Scientist: The target is the N-terminal methionine N(alpha)-acetyltransferase NatE.

Target sequence: MKPKARSELGDVTVHNIKQLKKLNSVVFPVTYNEKFYKDVLEGGELAKLAYYNDIVVGGVCCRVDKSEEGRRLYIMTLGCLAPYRRLGIGTVMLEHVLKICEKDGNIDNIYLHVQVSNQGAIDFYKKFGFEIIETKKQYYKRIDPADAYVLQKTLKRSDNKKE

Starting minibinder: MSELYRILDELYENGVLTKEEFTEKLYMVAAMNRGDSYIFLVGGYGSESYEEYYEKHKDEFEKVEKELKELYKKLKASQ

Co-folded model of the target and the binder:
Amino acid sequence: MKPKARSELGDVTVHNIKQLKKLNSVVFPVTYNEKFYKDVLEGGELAKLAYYNDIVVGGVCCRVDKSEEGRRLYIMTLGCLAPYRRLGIGTVMLEHVLKICEKDGNIDNIYLHVQVSNQGAIDFYKKFGFEIIETKKQYYKRIDPADAYVLQKTLKRSDNKKE
Amino acid sequence: MSELYRILDELYENGVLTKEEFTEKLYMVAAMNRGDSYIFLVGGYGSESYEEYYEKHKDEFEKVEKELKELYKKLKASQ
Repeated sequence: MKPKARSELGDVTVHNIKQLKKLNSVVFPVTYNEKFYKDVLEGGELAKLAYYNDIVVGGVCCRVDKSEEGRRLYIMTLGCLAPYRRLGIGTVMLEHVLKICEKDGNIDNIYLHVQVSNQGAIDFYKKFGFEIIETKKQYYKRIDPADAYVLQKTLKRSDNKKE
Repeated sequence: MSELYRILDELYENGVLTKEEFTEKLYMVAAMNRGDSYIFLVGGYGSESYEEYYEKHKDEFEKVEKELKELYKKLKASQ
């Protein structure tokens, strides 16, 4: 009943995974395979659907990359339907990702790829402290431009014993 | 942004479409305008150009557009 609480995040489950597949198929210019969605289901709160008035209008999917050099969170997808972009839904999803990192406490940075032509996404992520750290030539296979920026947000750790 | 999103909203607000019908058609209109929505891409997974996608589904998109415009004409004629 309250108009202010119009968007919410919900879990991705075996019962609603088809909704995520449908969203991704219309939001992104590429398709994702069955392994992607299997990984999403295994990732817990690393994936969320975004609802606006009980309609799925967006979603976020992440993974944690582990190596001997540390742990990084990769944003695999973050998007919403065009009519809902300016309602702060992308911010709600990104803030969820930041909260995951805060609760974890052991993630060194967050990173992602965007097409070099995607100024809207670049501006969005820069507002949250992401920086372009690399240009990946010919990163995308079948879309133009094929080049991607790697955007990264270095996280501030409250723990100073990494030295 | 497509005029079809505005038409869709009016059809829903005036009770012509149920919530389920609105949602289904919302996704079809989004598919017709696929390039407008994305924030970032993940490389290394499957890909398909927008032009390839649009041509594959062209008949379906045209049918939905025609249906929405016909419903809108009927709504406006009744007001």

Colleague: All structures and binding changes here are computed, not measured.

Scientist: What happens with leucine in place of the binder's Tyr27 and arginine in place of Gly43?

Colleague: The pair is predicted to destabilize the complex, and no reliable pose emerges. Tyr27, on helix 2, hydrogen-bonds to the target's Gln19 and Val56 backbone and rests against Lys22, Leu23, Val26 and Leu81. Leucine cannot make those side-chain bonds, while arginine may crowd the binder's strand. Either could be responsible.

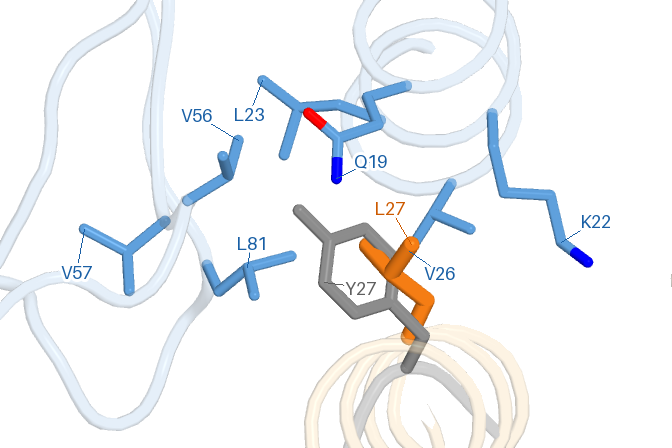
Leucine in place of Tyr27 near Gln19, Val26 and Leu81, with the old side chain gray, the new one orange and target residues blue. In every panel, a dashed line is a polar contact in that particular model; only those that persist from model to model count as bonds in the text.

Scientist: And glutamate in place of Ala31, with asparagine in place of Tyr45?

Colleague: Predicted affinity holds steady. Glu31 gains a salt bridge to the target's Lys22, but loop position 45 loses its packing against the target's Tyr32 and Phe36. Gain and loss may cancel.

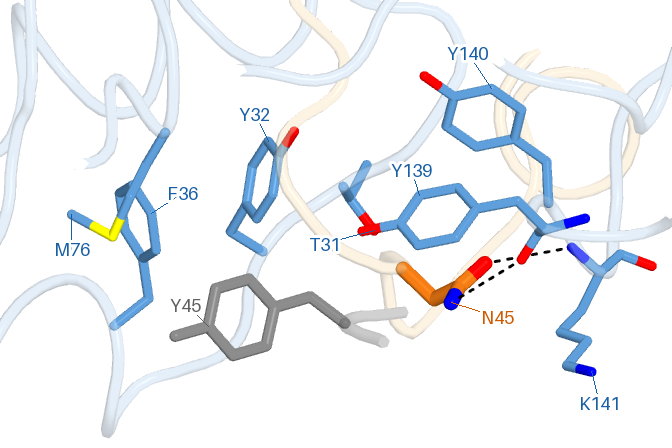
Asparagine in place of Tyr45, with the target's Tyr32, Phe36 and Lys141.

Scientist: What about phenylalanine in place of Leu26 and leucine in place of Arg34?

Colleague: The predicted effect is strongly negative, with no dependable pose. Leu26, on helix 2, fits against the target's Leu81 and Tyr84, where a ring might be too bulky. Leucine also cannot reproduce the hydrogen bonds from loop residue Arg34 to the target's backbone at Ser25, Phe28 and Val30.

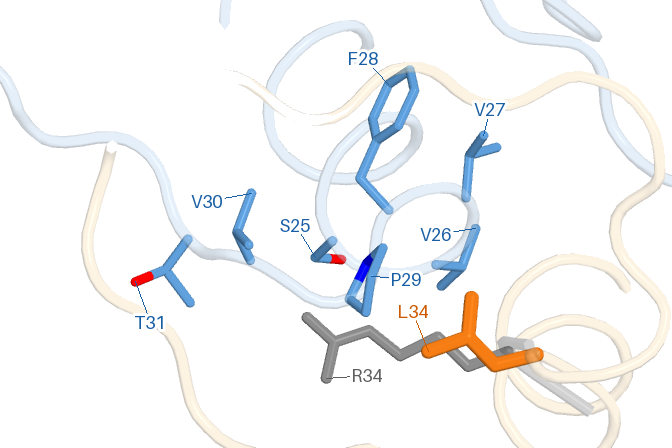
Leucine in place of Arg34, with the target's Ser25, Phe28 and Val30.

Scientist: Suppose we put methionine in place of Arg34 and lysine in place of Ile39?

Colleague: That is computed to be neutral. Met34 retains only contact with the target's Val26. On the strand, Lys39 leaves the target's Leu78, Gly79 and Tyr125 for Arg85 and Asn118. Arg34's bonds look dispensable, which casts suspicion on Phe26 in the previous round without isolating it.

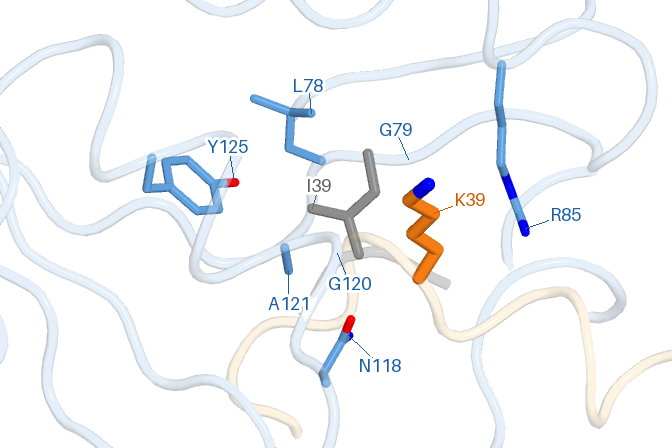
Lysine in place of Ile39, with the target's Leu78, Arg85 and Asn118.

Scientist: How does arginine in place of Tyr45 fare alone?

Colleague: Predicted affinity is essentially unchanged. Arg45 trades the target's Tyr32 and Phe36 for Tyr139 and Lys141, hydrogen-bonding to Tyr139's backbone. The binder's loop seems able to settle in different ways.

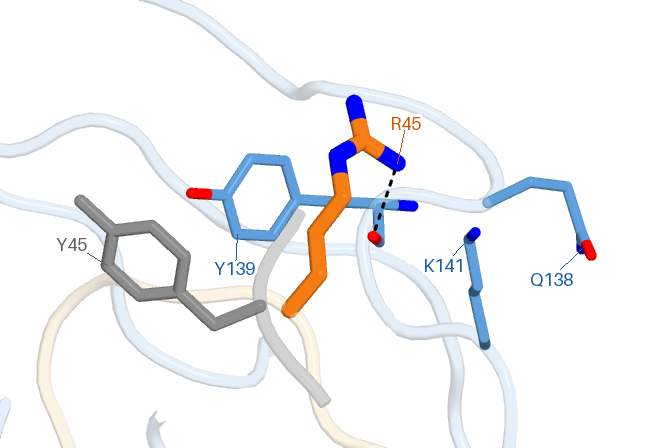
Arginine in place of Tyr45 near the target's Tyr139 and Lys141, with the old binder overlaid on the new pose.

Scientist: And phenylalanine in place of Tyr45, plus asparagine in place of Ser47?

Colleague: The predicted effect is negligible. Phe45 finds no lasting partner, and Asn47, like the serine, only grazes the target's Arg142. Tyr45's aromatic packing apparently contributes little.

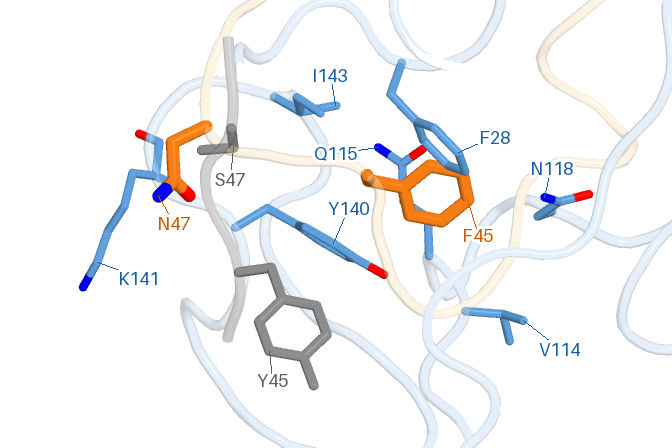
Phenylalanine in place of Tyr45 and asparagine in place of Ser47, with the target's Tyr140 and Lys141 and the old binder overlaid.

Scientist: What comes of tyrosine in place of Asp36 and glutamine in place of Glu52?

Colleague: Affinity is expected to stay about level. Loop position 36 loses its backbone hydrogen bond to the target's Arg85, and position 52, on helix 3, loses its salt bridge to the target's Arg142. Neither link seems essential, perhaps because water competes for such polar groups.

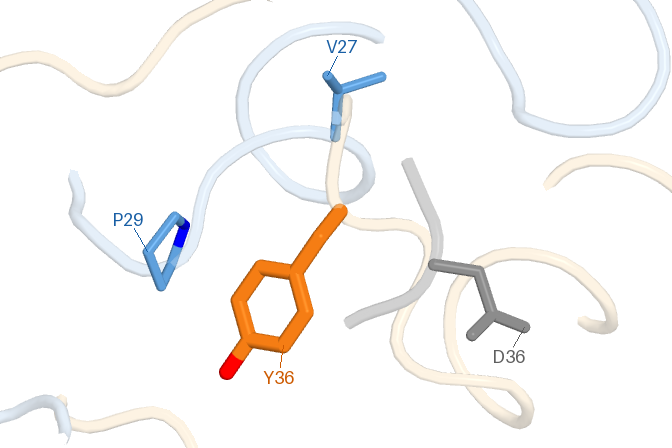
Tyrosine in place of Asp36, with the target's Val27 and Pro29 and the old binder overlaid.

Scientist: Next, phenylalanine in place of Tyr5 and lysine in place of Ser47?

Colleague: They are predicted to leave stability much as it is. On helix 1, either ring lies against the target's Pro83, so the hydroxyl looks unnecessary. Lys47 engages the target's Thr31 and Arg142, but contacts lapse elsewhere. The starting design remains the incumbent.

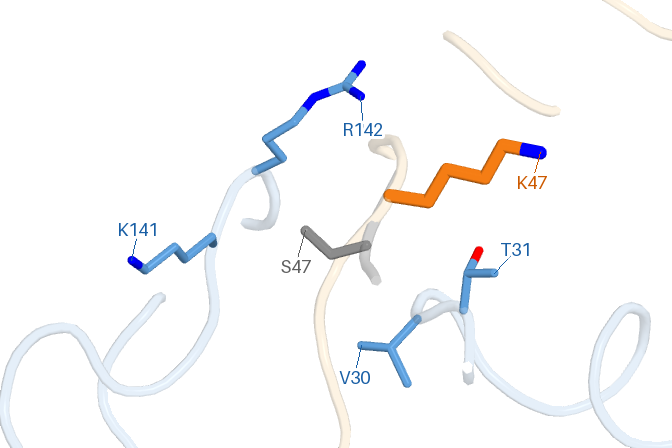
Lysine in place of Ser47, with the target's Thr31 and Arg142.

Scientist: What does phenylalanine in place of Tyr45 do by itself?

Colleague: Predicted affinity hardly moves. The ring slips off the target's Tyr32 and Phe36, while the backbone of the binder's Gly43 picks up a hydrogen bond to Tyr32, possibly compensating.

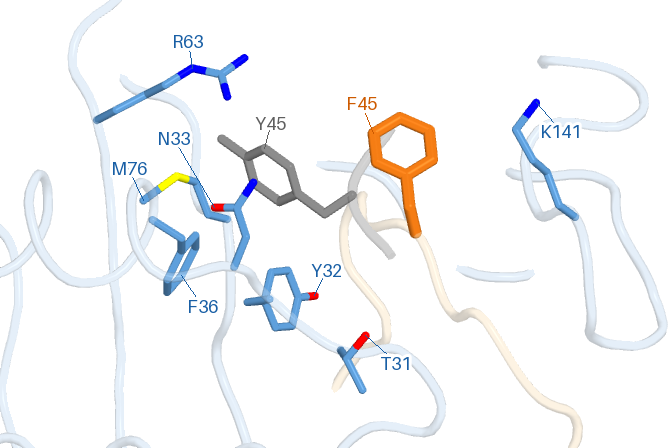
Phenylalanine in place of Tyr45, with the target's Thr31, Tyr32 and Phe36.

Scientist: And histidine in place of Arg34?

Colleague: It is computed to be neutral too. His34 holds none of the arginine's contacts, and the binder's strand adjusts its packing. This single edit supports the inference that Arg34's hydrogen bonds add little overall.

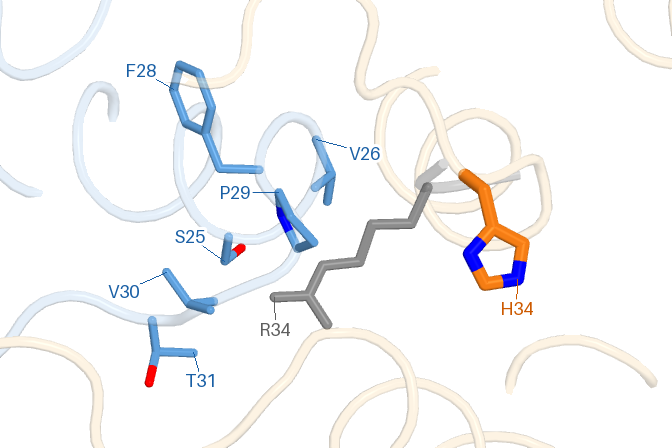
Histidine in place of Arg34, with the target's Ser25, Phe28 and Pro29.

Scientist: How about aspartate in place of Tyr38 and alanine in place of Leu41?

Colleague: This is expected to enhance affinity, and it becomes the incumbent. Both sit on the strand. Position 38 leaves the target's Phe28 and Pro29 to form a salt bridge with Arg85 and pair backbones with Cys80. Position 41 leaves the target's Pro29, Gln115 and Tyr140 for Ile75, Thr77 and Leu112, which the binder's Phe40 touched at the start. Both Phe40 and Ala41 now pair backbones with the target's Leu78.

Scientist: So the strand has moved?

Colleague: It appears to have slid by about a residue. A small side chain may let the backbones approach while the acid anchors one end, though neither edit can be credited alone.

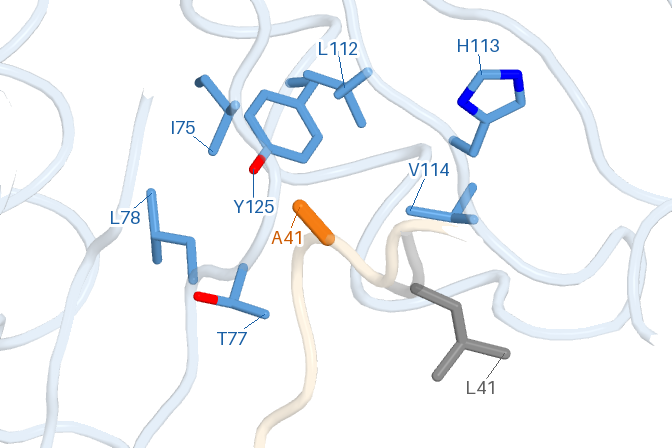
Alanine in place of Leu41 near the target's Ile75, Leu78 and Leu112, with the old binder overlaid.

Scientist: On that design, what about alanine in place of Arg34 and tyrosine in place of Ala41?

Colleague: Predicted affinity falls sharply. Ala34 gives up contact with the target's Pro29. Tyr41 loses the alanine's packing and its backbone pairing with the target's Leu78, and the binder's Asp38 comes away from Cys80. Since position 34 tolerates other edits in the starting design, the likelier cause is a ring too large for the alanine's niche.

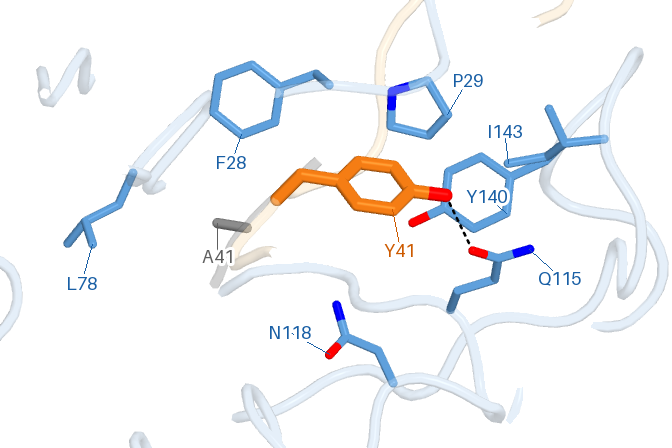
Tyrosine in place of Ala41, with the target's Phe28, Leu78 and Asn118.

Scientist: And phenylalanine in place of Asp9, with aspartate in place of Tyr50?

Colleague: The pair is predicted to stabilize the complex and is carried forward. Asp9, on helix 1, has no regular partner, whereas Phe9 covers the target's Pro83 and Tyr84, surfaces well suited to an aromatic ring. Position 50, on helix 3, only brushes the target's Pro29 either way. Phe9 is the more plausible contributor, though it is not tested separately.

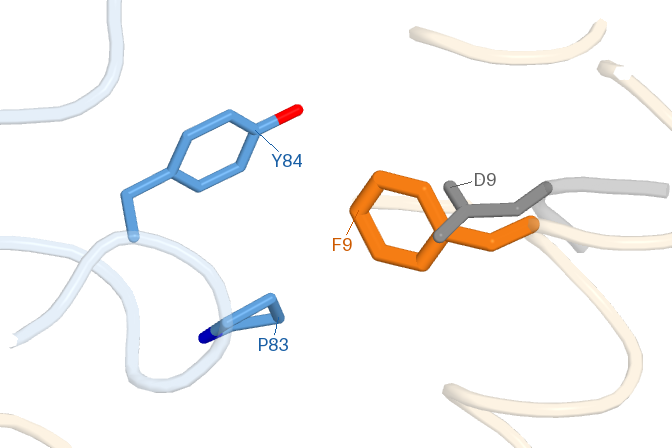
Phenylalanine in place of Asp9, with the target's Pro83 and Tyr84.

Scientist: What does aspartate in place of Ser37 do?

Colleague: It is computed to be unfavorable, so Ser37 stays. This loop position exchanges packing on the target's Val27 for a backbone hydrogen bond to Arg85. Meanwhile, the binder's Asp38 loses the target's Cys80, and Tyr27 loses its bond to the target's Gln19. A charge between Asp36 and Asp38 may distort the approach to the strand.

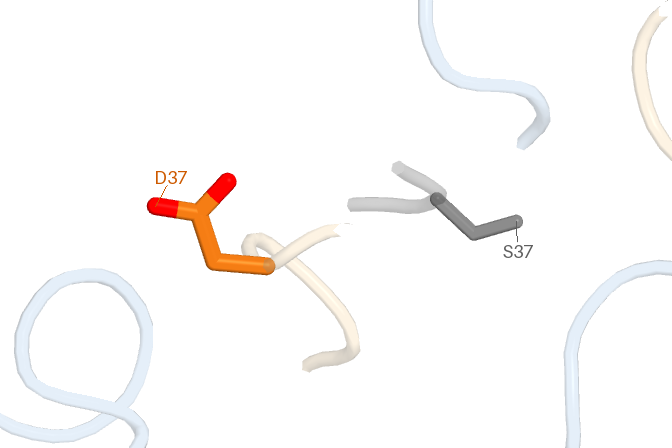
Aspartate in place of Ser37, with the old binder overlaid and no target residue near enough to draw.

Scientist: And glutamate in place of Tyr45?

Colleague: Predicted affinity rises, giving a new incumbent. The tyrosine lies against the target's Tyr32, whereas Glu45 rests on Lys141 and pairs backbones with it. An acid may suit the stretch holding the target's Lys141 and Arg142, though no salt bridge appears. The neutral edits at this position come before the strand's shift, so context may matter too.

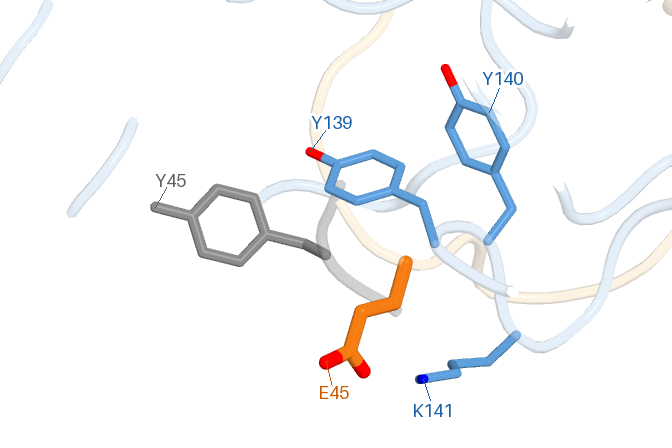
Glutamate in place of Tyr45 near the target's Tyr139, Tyr140 and Lys141, with the old binder overlaid.

Scientist: What about tyrosine in place of Asp36 and methionine in place of Phe40?

Colleague: They are expected to reduce affinity. Tyr36 keeps the backbone bond to the target's Arg85. Met40 keeps the strand's bonds and its packing on the target's Leu78, Phe124 and Tyr125, swapping Gly90 for Ala121. Such similar contacts explain little. Tyr36 appears in an earlier neutral pair, so perhaps flexible methionine fills the pocket less well than a ring.

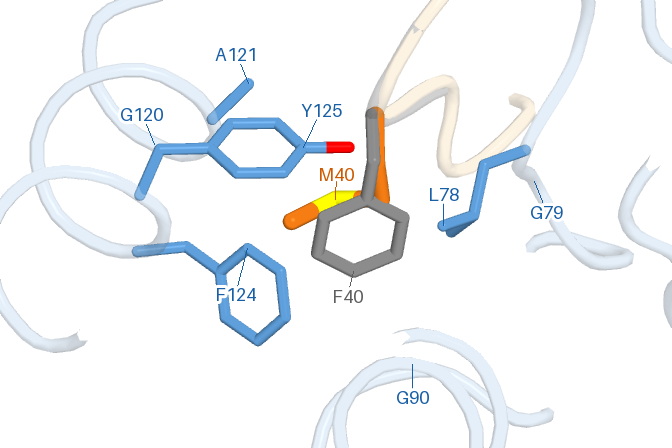
Methionine in place of Phe40, with the target's Leu78, Phe124 and Tyr125.

Scientist: Which design is best overall?

Colleague: The one carrying Phe9, Asp38, Ala41, Glu45 and Asp50. Its predicted affinity is far above the starting design's, and its interface is modelled with confidence.

Final sequence: MSELYRILFELYENGVLTKEEFTEKLYMVAAMNRGDSDIFAVGGEGSESDEEYYEKHKDEFEKVEKELKELYKKLKASQ

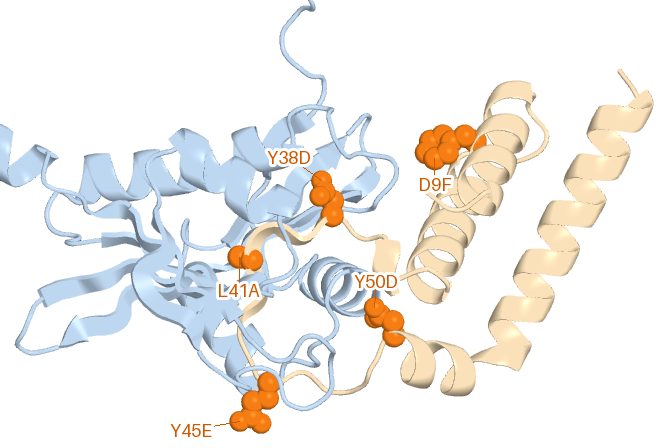
The whole final complex, with the target pale blue, the binder pale orange and side chains that differ from the start as orange spheres.

Scientist: So what does this target want from a binder?

Colleague: The predictions favor a strand whose backbone pairs with the target's Met76, Leu78, Cys80 and His113. Along it, they favor an acid at binder position 38 facing Arg85, an aromatic ring at 40 against Phe124 and Tyr125, and a small residue at 41, followed by glutamate at 45 beside Lys141. On the helices, they favor rings at 5 and 9 over the target's Pro83, and keeping Leu26 against Leu81 and Tyr27 bonded to Gln19. Binder positions 34, 47 and 52 look permissive.

The clearest thing to avoid is aspartate at 37. Bulk at 26, 41 or 43, leucine at 27 and methionine at 40 also look risky, though those inferences rest on paired edits.